Recognition of a HicB family antitoxin by an antibody Fv

An aspartate flanked by a leucine and a glutamate marked the binding site on the target, a type II toxin-antitoxin system HicB family antitoxin from Streptomyces. All structures and changes in binding described here were computed, and none was measured.

Target sequence: MTIKVSAVVSHESPWWVARCVEAEVSSQGTSEQEALENLKDAVEAYLKAEPILTLDEPPRLEEIEVGS

Starting Fv: VH: EVQLQQSGTVLARPGTSVKMSCKASGYTFTNFYIHWVKQRPGQGLEWIGSILPKDGKTNYKQKFKGKAKLTAVTSASTAYMEVNSLTNEDSAVYYCTRMFLTAFFDYWGQGTLVTVSA VL: DIQMTQTTSSLSASLGDRVTIGCRASQDISDYLNWYQQKPDGAVRLLIYYADELDSGVPSRFSGSGSGTHFSLTISNLEQEDIGTYFCHQSLTKPRTFGSGTKLEIK

Predicted complex (target, then binder):
């Protein structure tokens, strides 16, 4: 079974951090690719362990302007 | 062996309400959205709305807000839909279905036929 | 709202034929497109998700293709059990919307 999940990736030197939005699961690595590969493994484990699925649409990334 | 078992055929009078059930088995009921879909005779499928049984969060297609009410009883692993103020336009088969993640309806109930006649 | 269009409302074909059912979205839905089969008795099941992924237990003679706004479902080597109505469904955004369906008959 192949599924899609959304990942937010940030570079926090020396680490790359990948966070899945749908599963609220995170991983890290020394490269973006490694962080995403580790996230894939973590999400697969999460989905096998009775996940809690709270989103009803694919998440979207939006920019908003805020005042100061 | 996921199953969604729906309640039986309903014959109803205009102006009354009907409450139908969708009993889930074979999975953790609280953790997946249950969606409801309407099909009028000879017509296609129309999404009504959804409920997450864990917290009762609901979403409705605009035309069904105030017309349909979705609830869930987690101790009975059962979702319910109540349709009020019945008219002939409410005569249809109503399906419950489980959504996997945000993406697709992987299991369907057998449907509940509602017939509204004077 | 995203409109899903299946222009062919019914299709008649012979056993062993290859048939293709089209579906078009009114805006880009990437690959958030699913296909369902409704049997004559009303039973509905998932066939294809993410445009081209075959659900478990669905025969390999079913396949899906497409991305963006144009999608198709292909049934190769048509069998008697394939009689029914086929619906596409977009799952990108609410409200969830379905195509009007394509009824497949065996002649």
């Amino acid at each position: 079974m192949t599924i899609k999940v959304s990942a937010v990736v940030s570079h926090e030197s020396p680490w790359w951090v990948a966070r899945c939005v749908e599963a609220e699961v995170s991983s890290q690595g020394t490269s973006e690719q490694e962080a995403l590969e580790n996230l894939k493994d973590a999400v697969e484990a999460y989905l096998k362990a009775e996940p809690i699925l709270t989103l009803d649409e694919p998440p979207r990334l939006e920019e908003i302007e805020v005042g100061s | 062996e996921v199953q969604l078992q729906q309640s039986g055929t309903v014959l109803a009078r205009p102006g009354t309400s009907v409450k139908m059930s969708c009993k889930a088995s074979g999975y953790t009921f609280t953790n997946f959205y249950i969606h409801w879909v309407k099909q009028r005779p000879g017509q296609g499928l129309e999404w009504i709305g959804s409920i997450l049984p864990k917290d009762g969060k609901t979403n409705y297609k605009q035309k069904f807000k105030g017309k349909a009410k979705l609830t869930a009883v987690t101790s009975a692993s059962t979702a319910y839909m109540e349709v009020n103020s019945l008219t002939n336009e409410d005569s249809a088969v109503y399906y419950c279905t489980r959504m996997f993640l945000t993406a697709f309806f992987d299991y369907w109930g057998q449907g509940t036929l509602v017939t509204v006649s004077a | 709202d995203i409109q899903m269009t299946q222009t062919t409302s019914s299709l008649s074909a012979s056993l062993g034929d290859r048939v293709t059912i089209g579906c078009r979205a009114s805006q880009d839905i990437s690959d958030y497109l699913n296909w369902y089969q409704q049997k004559p008795d009303g039973a509905v099941r998932l066939l294809i998700y993410y445009a081209d992924e075959l659900d478990s237990g669905v025969p390999s003679r079913f396949s899906g293709s497409g991305s963006g706004t144009h999608f198709s479902l292909t049934i190769s080597n048509l069998e008697q059990e394939d009689i029914g109505t086929y619906f596409c469904h977009q799952s990108l955004t609410k409200p969830r919307t379905f195509g009007s369906g394509t009824k497949l008959e065996i002649k």

Numbering is sequential along each chain. Binder residues are labelled heavy or light, and all others belong to the target. The aspartate, Asp56, lay in a loop that the starting Fv contacted from Pro51 to Pro58, and Met1 to Lys4 formed a second patch. Each candidate was compared with the baseline, the best design up to that point.

The first candidate was heavy Tyr33Arg/Leu52Met/Asp55Asn. Heavy Tyr33 had hydrogen-bonded to the Thr54 backbone and touched Asp56, heavy Leu52 had rested on Thr54, and heavy Asp55 had no lasting contact. The predicted effect on binding was unfavorable. The complex could not be modelled reliably, leaving the cause open.

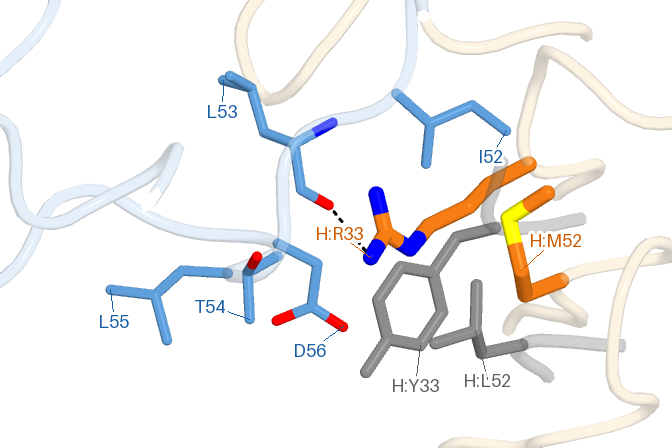
Heavy Tyr33Arg/Leu52Met near target Ile52 to Asp56, with old side chains gray, new ones orange and target residues blue. Throughout, dashed lines are the polar contacts of just the one model drawn; the text counts only contacts that most of the models share.

Heavy Tyr33Phe/light Tyr32Ser removed the hydroxyl bonded to Thr54 and a ring lying against Pro58. Swapped into the baseline, the pair left predicted binding about the same. Heavy Phe33 touched Thr54, Leu55 and Asp56, while light Ser32 made no steady contact. Neither the hydrogen bond nor the light-chain ring appeared essential.

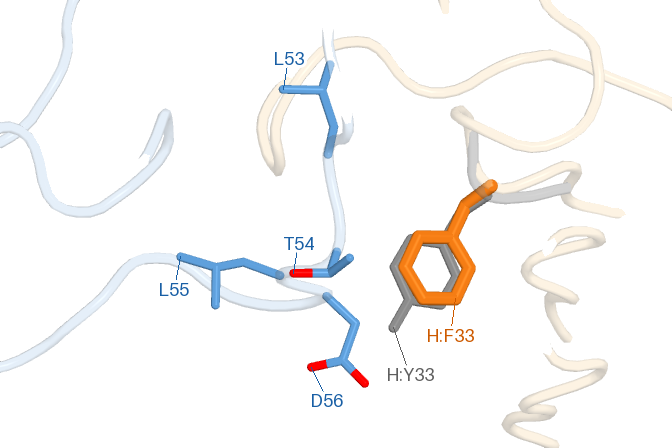
Heavy Tyr33Phe beside target Leu53 to Asp56.

Heavy Thr102Ile/light Tyr32Met replaced a threonine lying along Leu55 to Pro58 and the tyrosine on Pro58. The computed binding outlook was negative, and no dependable pose emerged. Since light position 32 had tolerated serine, isoleucine was the likelier cause, though it was not tested alone.

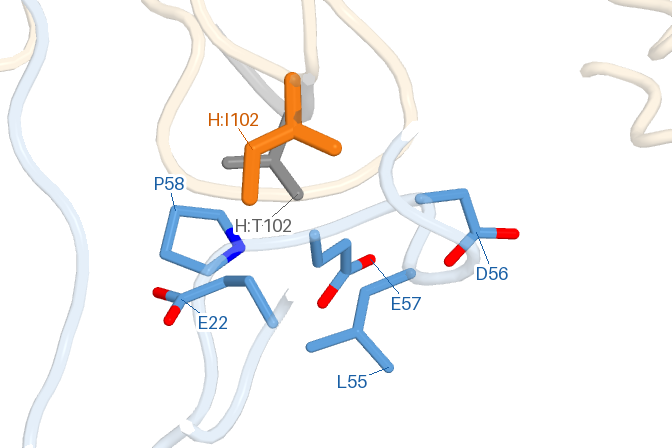
Heavy Thr102Ile with target Glu22 and Leu55 to Pro58.

Heavy Asn31Leu/Thr102Arg changed the same threonine and an asparagine that had touched Ile52 and hydrogen-bonded to the backbones of Pro51 and Leu53. Predicted affinity went down. The binding geometry was uncertain, but leucine cannot supply an amide's hydrogen bonds, which may have contributed.

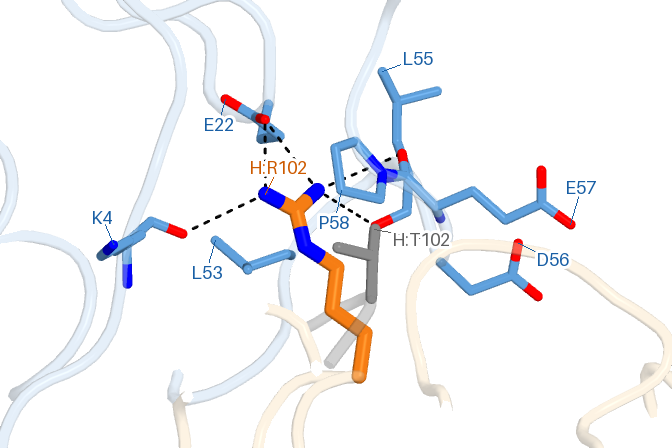
Heavy Thr102Arg among target Lys4, Glu22 and Leu55 to Pro58.

Heavy Leu52Tyr/heavy Lys54Pro/light Leu92Tyr altered residues that had, respectively, touched Thr54, touched Ile52, and grazed Glu57 and Pro58. The modelled effect on binding was unfavorable. No trustworthy structure showed whether the added bulk or proline's backbone constraint was responsible.

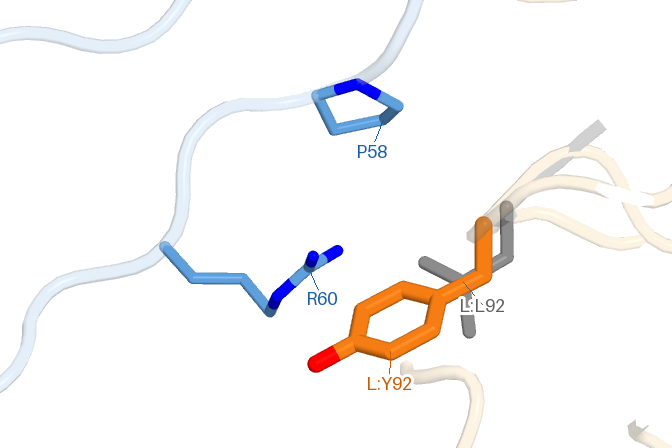
Light Leu92Tyr near target Pro58 and Arg60.

Heavy Tyr33Asn/heavy Thr102Glu/light Asp31Ser replaced both heavy-chain side chains resting on Asp56, along with the salt-bridge partner of Lys4. Introduced into the baseline, the set was predicted to impair binding. Its contacts could not be assigned, but losing the salt bridge and bringing a carboxylate toward Asp56 and Glu57 were plausible costs.

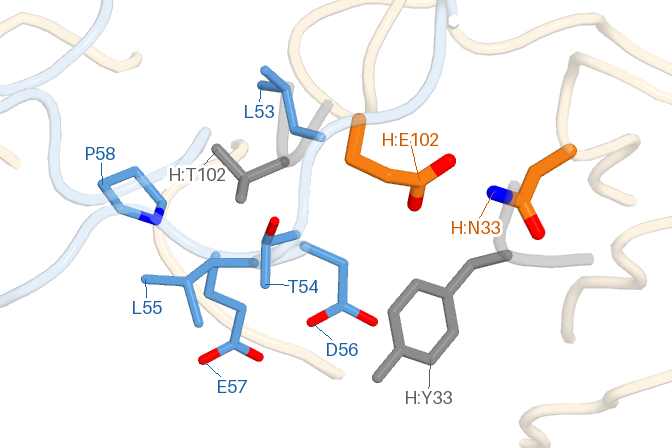
Heavy Tyr33Asn/Thr102Glu along target Leu53 to Pro58.

Light Thr93Lys/Arg96Glu exchanged residues hydrogen-bonded to Glu57 and the Asp56 backbone, respectively. The predicted outlook for binding was negative. Although the pose remained unresolved, reversing the arginine's charge probably removed a hydrogen-bond donor and repelled this acidic stretch.

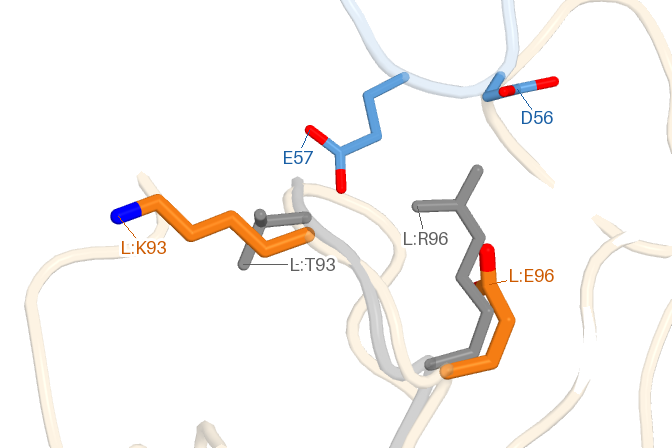
Light Thr93Lys/Arg96Glu beside target Asp56 and Glu57.

In heavy Phe100Met/light Glu53Lys/light Arg96Met, the phenylalanine had covered Met1 and Ile3, the glutamate had touched Thr2, and the arginine had bonded to the Asp56 backbone. Computed affinity fell, and the Fv could not be placed with confidence. A second setback without light Arg96 suggested that its hydrogen bond mattered, though other substitutions accompanied both.

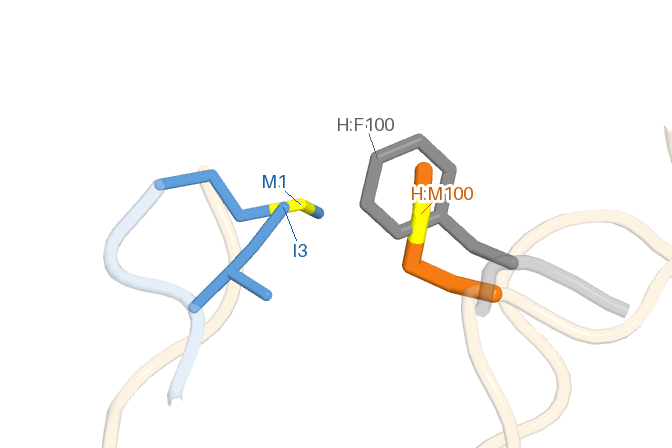
Heavy Phe100Met near target Met1 and Ile3.

Heavy Asn31Asp/light Lys94Tyr replaced the amide bonded to Pro51 and a lysine salt-bridged to Asp56. The predicted effect on binding was roughly null. Heavy Asp31 merely touched Pro51, while light Tyr94 lay against Asp56 and Glu57 and kept a backbone hydrogen bond to the latter. Some heavy-chain packing was lost, perhaps offset by a new hydrogen bond from heavy Tyr33 to Asp56 and a salt bridge from heavy Lys54 to Glu50.

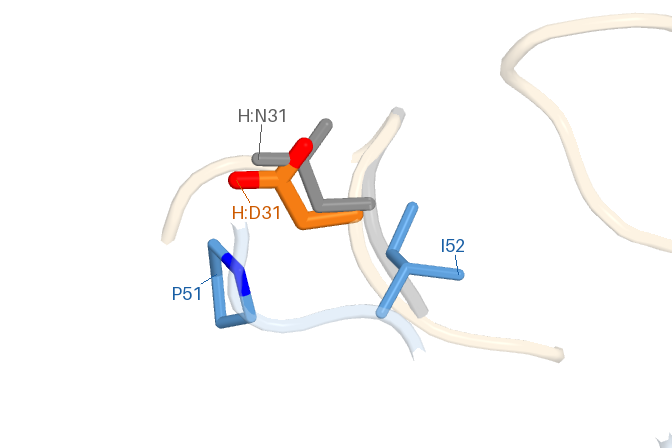
Heavy Asn31Asp near target Pro51 and Ile52, with the old binder laid onto the new pose.

Heavy Tyr33Ala/Leu101Tyr removed the ring beside Thr54 and Asp56 and enlarged a residue touching Ile3 and Leu53. Placed in the baseline, the pair scarcely altered predicted binding. Heavy Ala33 lost steady contact and heavy Asn31 lost its hydrogen bonds, but heavy Tyr101 additionally reached Leu47, Pro51 and Ile52. The broader nonpolar contact may have balanced those losses.

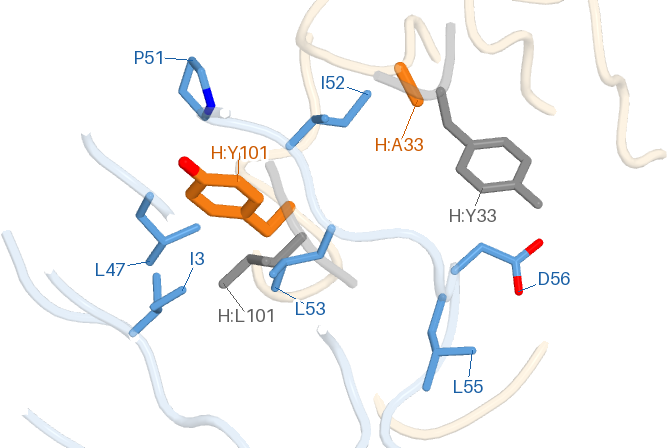
Heavy Tyr33Ala/Leu101Tyr with target Ile3, Leu47, Pro51 to Leu53 and Asp56.

Heavy Phe100Val/light Tyr50Leu replaced the ring over Met1 and Ile3 and a tyrosine that had lain on Ile3 and Lys4, hydrogen-bonding to the Lys4 backbone. The modelled binding outlook was negative. No reliable pose was found; the smaller side chains perhaps left the amino-terminal patch poorly held.

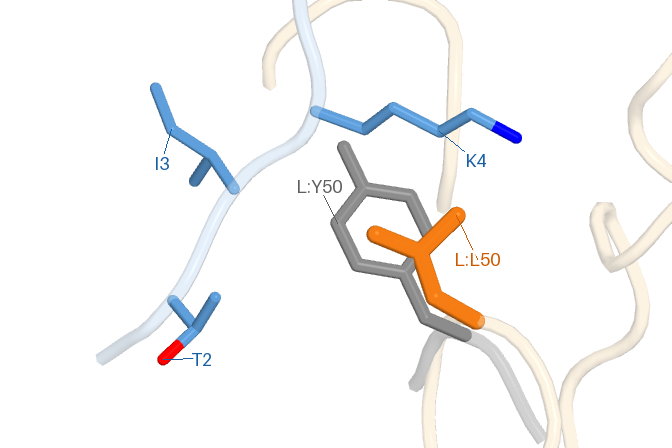
Light Tyr50Leu beside target Thr2, Ile3 and Lys4.

Heavy Tyr33Lys/Thr102Tyr, made on the still unchanged starting Fv, revisited the residues lining Thr54 to Pro58. Predicted affinity rose, and this candidate became the baseline. Heavy Lys33 preserved the Thr54 backbone hydrogen bond and formed a salt bridge with Asp56. Heavy Tyr102 spanned Leu55 to Pro59 and hydrogen-bonded to Glu22. Charge pairing and a long ring with a polar tip both seemed suited to this acidic, proline-rich surface, although their contributions were not separated. Positive charge was no guarantee, since the candidate containing heavy Arg33 had fared worse.

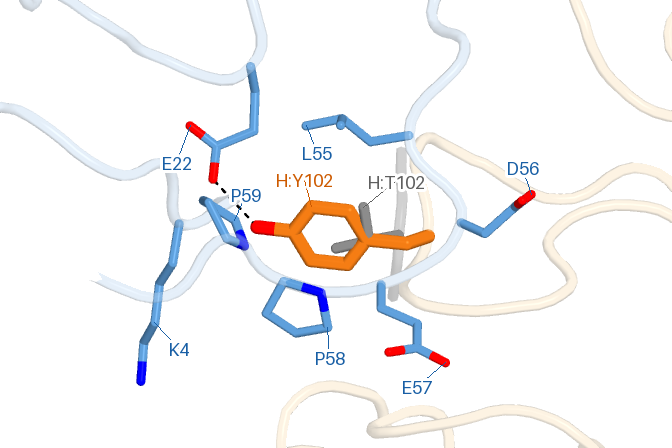
Heavy Thr102Tyr with target Glu22 and Leu55 to Pro59.

Heavy Asn31Ala/Phe32Tyr followed. In the new baseline, the asparagine had bonded to the Glu50 backbone and touched Pro51 and Ile52, and the phenylalanine had rested on Glu50. The computed effect on binding was unfavorable. Heavy Ala31 retained only Pro51, heavy Tyr32 had no stable partner, and heavy Leu101 lost a contact with Glu22. The thinner interface may explain the decline in this setting.

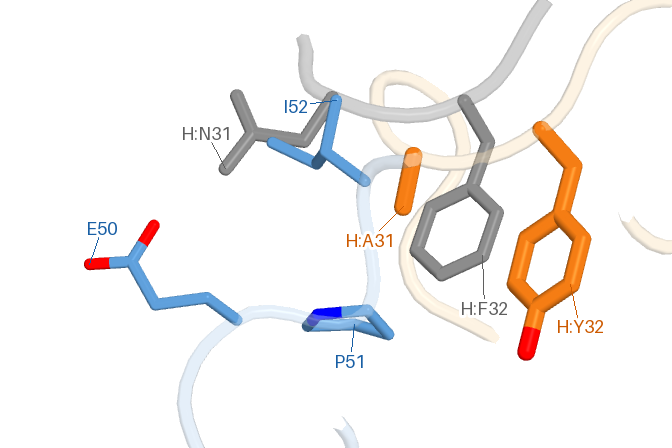
Heavy Asn31Ala/Phe32Tyr near target Glu50, Pro51 and Ile52.

Heavy Thr28Ile/light Ser91Pro changed a threonine bonded to Glu50 through both backbone and side chain, and a serine that had brushed Pro58. Swapped into the baseline, the pair was predicted to impair binding severely. Without a credible pose, loss of the threonine hydroxyl could not be distinguished from loop distortion by proline.

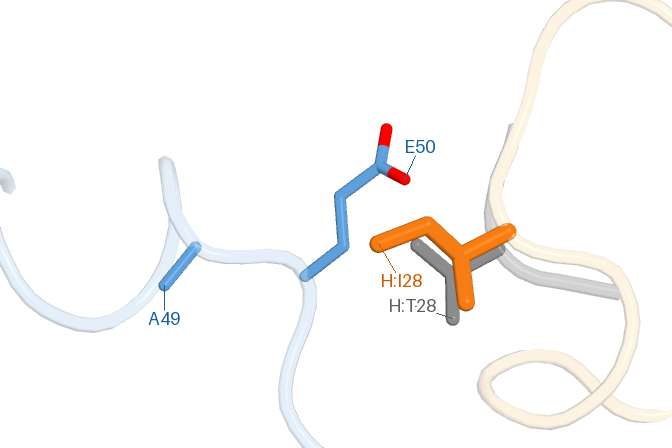
Heavy Thr28Ile near target Ala49 and Glu50, with the variant laid onto the earlier design's pose.

Heavy Leu52Val/light Lys94Leu shortened a residue skimming Ile52 and Thr54 and removed the light chain's salt bridge to Asp56. The predicted binding outlook was positive, and both substitutions were kept. Light Leu94 still touched Asp56 and retained its backbone hydrogen bond to Glu57. Heavy Val52, heavy Lys33 and heavy Lys54 gained contact with Leu53, and the hydrogen bond from heavy Lys33 moved from the Thr54 backbone to that of Leu55. Closer packing around Leu53 may have helped, while heavy Lys33 perhaps made a second lysine near Asp56 redundant.

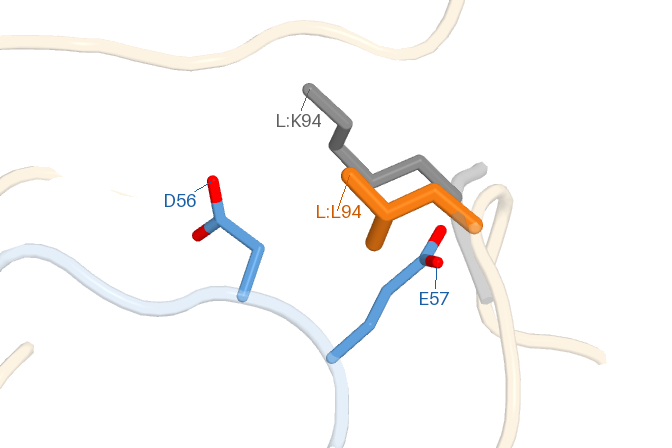
Light Lys94Leu beside target Asp56 and Glu57.

Light Tyr50Gln/Leu94Lys replaced the ring on Ile3 and Lys4 and returned the leucine on Asp56 to lysine. Predicted affinity dropped sharply, with no well-defined complex. The reversion may have contributed, but lysine had served in earlier baselines, so suspicion fell mainly on losing light Tyr50.

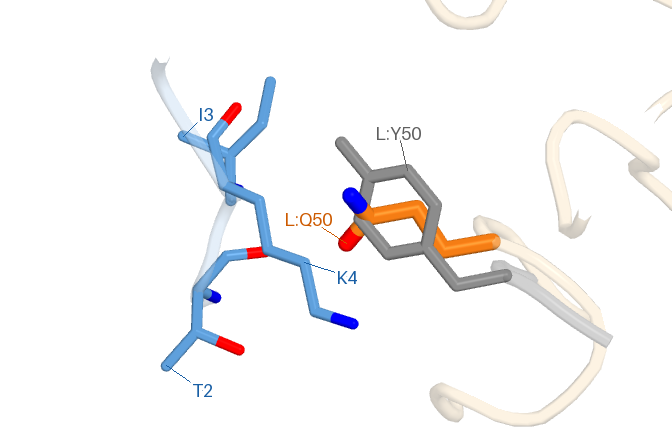
Light Tyr50Gln beside target Thr2, Ile3 and Lys4.

Heavy Phe100Leu/light Leu92His altered residues then touching Ile3 and Pro58, respectively. The predicted effect on binding was favorable, and the pair entered the baseline. Heavy Leu100 reached both Met1 and Ile3, while light His92 only grazed Glu57 and Pro58. Leucine may have fitted the nonpolar patch better, but these small contact changes did not clearly explain the gain.

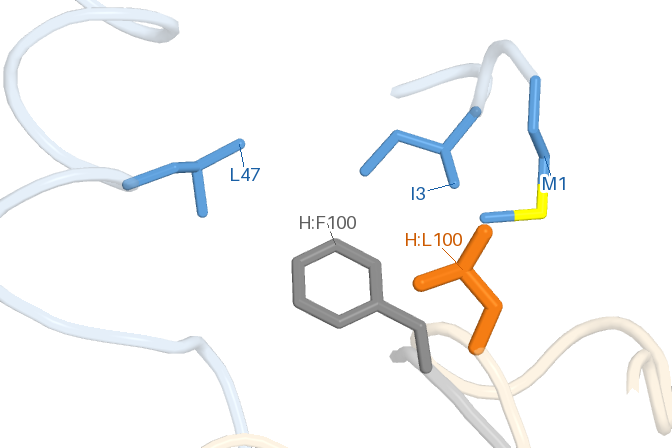
Heavy Phe100Leu among target Met1, Ile3 and Leu47.

Heavy Asn31Ala/Phe32Tyr/Ala103Ser combined an earlier pair with a new substitution. By then the asparagine touched only Pro51, the phenylalanine barely reached Leu53, and the alanine had no steady contact. Added to the baseline, the set boosted predicted binding and was retained. Heavy Ala31 met Glu50, heavy Tyr32 brushed Ile52, and heavy Ser103 brushed Ile3. Heavy Lys33 returned from Leu53 and Leu55 to Thr54, and heavy Leu101 regained Glu22. The serine or the intervening substitutions might explain why the pair fared differently, particularly as the asparagine no longer had a hydrogen bond to lose.

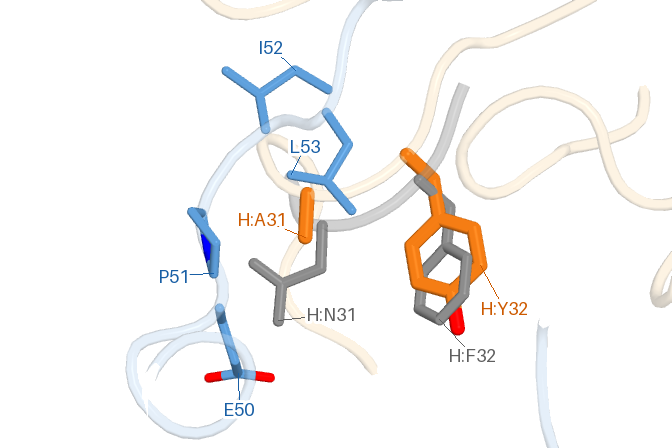
Heavy Asn31Ala/Phe32Tyr near target Glu50 to Leu53.

This candidate was the best overall, with a confidently modelled interface and far better predicted binding than the start. It carried heavy Asn31Ala/Phe32Tyr/Tyr33Lys/Leu52Val/Phe100Leu/Thr102Tyr/Ala103Ser and light Leu92His/Lys94Leu.

Final Fv: VH: EVQLQQSGTVLARPGTSVKMSCKASGYTFTAYKIHWVKQRPGQGLEWIGSIVPKDGKTNYKQKFKGKAKLTAVTSASTAYMEVNSLTNEDSAVYYCTRMLLYSFFDYWGQGTLVTVSA VL: DIQMTQTTSSLSASLGDRVTIGCRASQDISDYLNWYQQKPDGAVRLLIYYADELDSGVPSRFSGSGSGTHFSLTISNLEQEDIGTYFCHQSHTLPRTFGSGTKLEIK

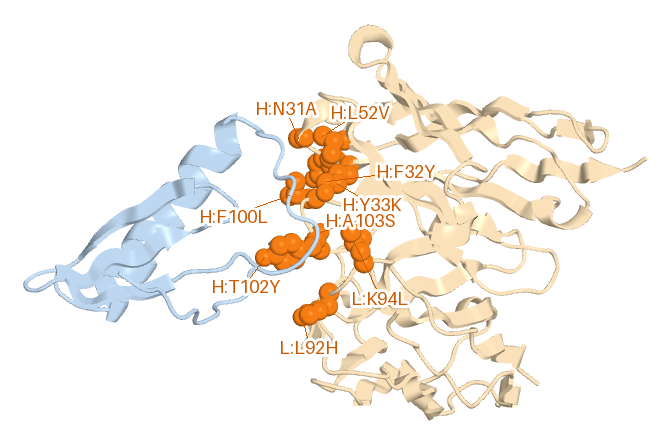
The final complex, with the target pale blue, the binder pale orange and side chains differing from the start as orange spheres.

The predictions favored a binder that met the acidic loop with positive charge and hydrogen-bond donors: heavy Lys33 and heavy Asn59 at Asp56, and light Arg96 at its backbone. They favored tyrosine at heavy 102, lying along Leu55 to Pro59 and reaching Glu22, with heavy Leu101 against Leu53 and Leu55 and the hydroxyl of heavy Thr28 at Glu50. Light position 94 needed no charge. At the amino terminus, they favored nonpolar heavy Leu100 and heavy Phe104 over the Met1 and Ile3 patch, with light Tyr50 and light Asp31 holding Lys4.

Because substitutions always came in groups, the warnings were less specific. The predictions argued against replacing light Tyr50 or light Arg96, placing isoleucine, arginine or glutamate at heavy 102, adding negative charge near Asp56 and Glu57, or introducing proline at heavy 54 or light 91. Preferences at heavy 31 and 32 appeared to depend on the rest of the design.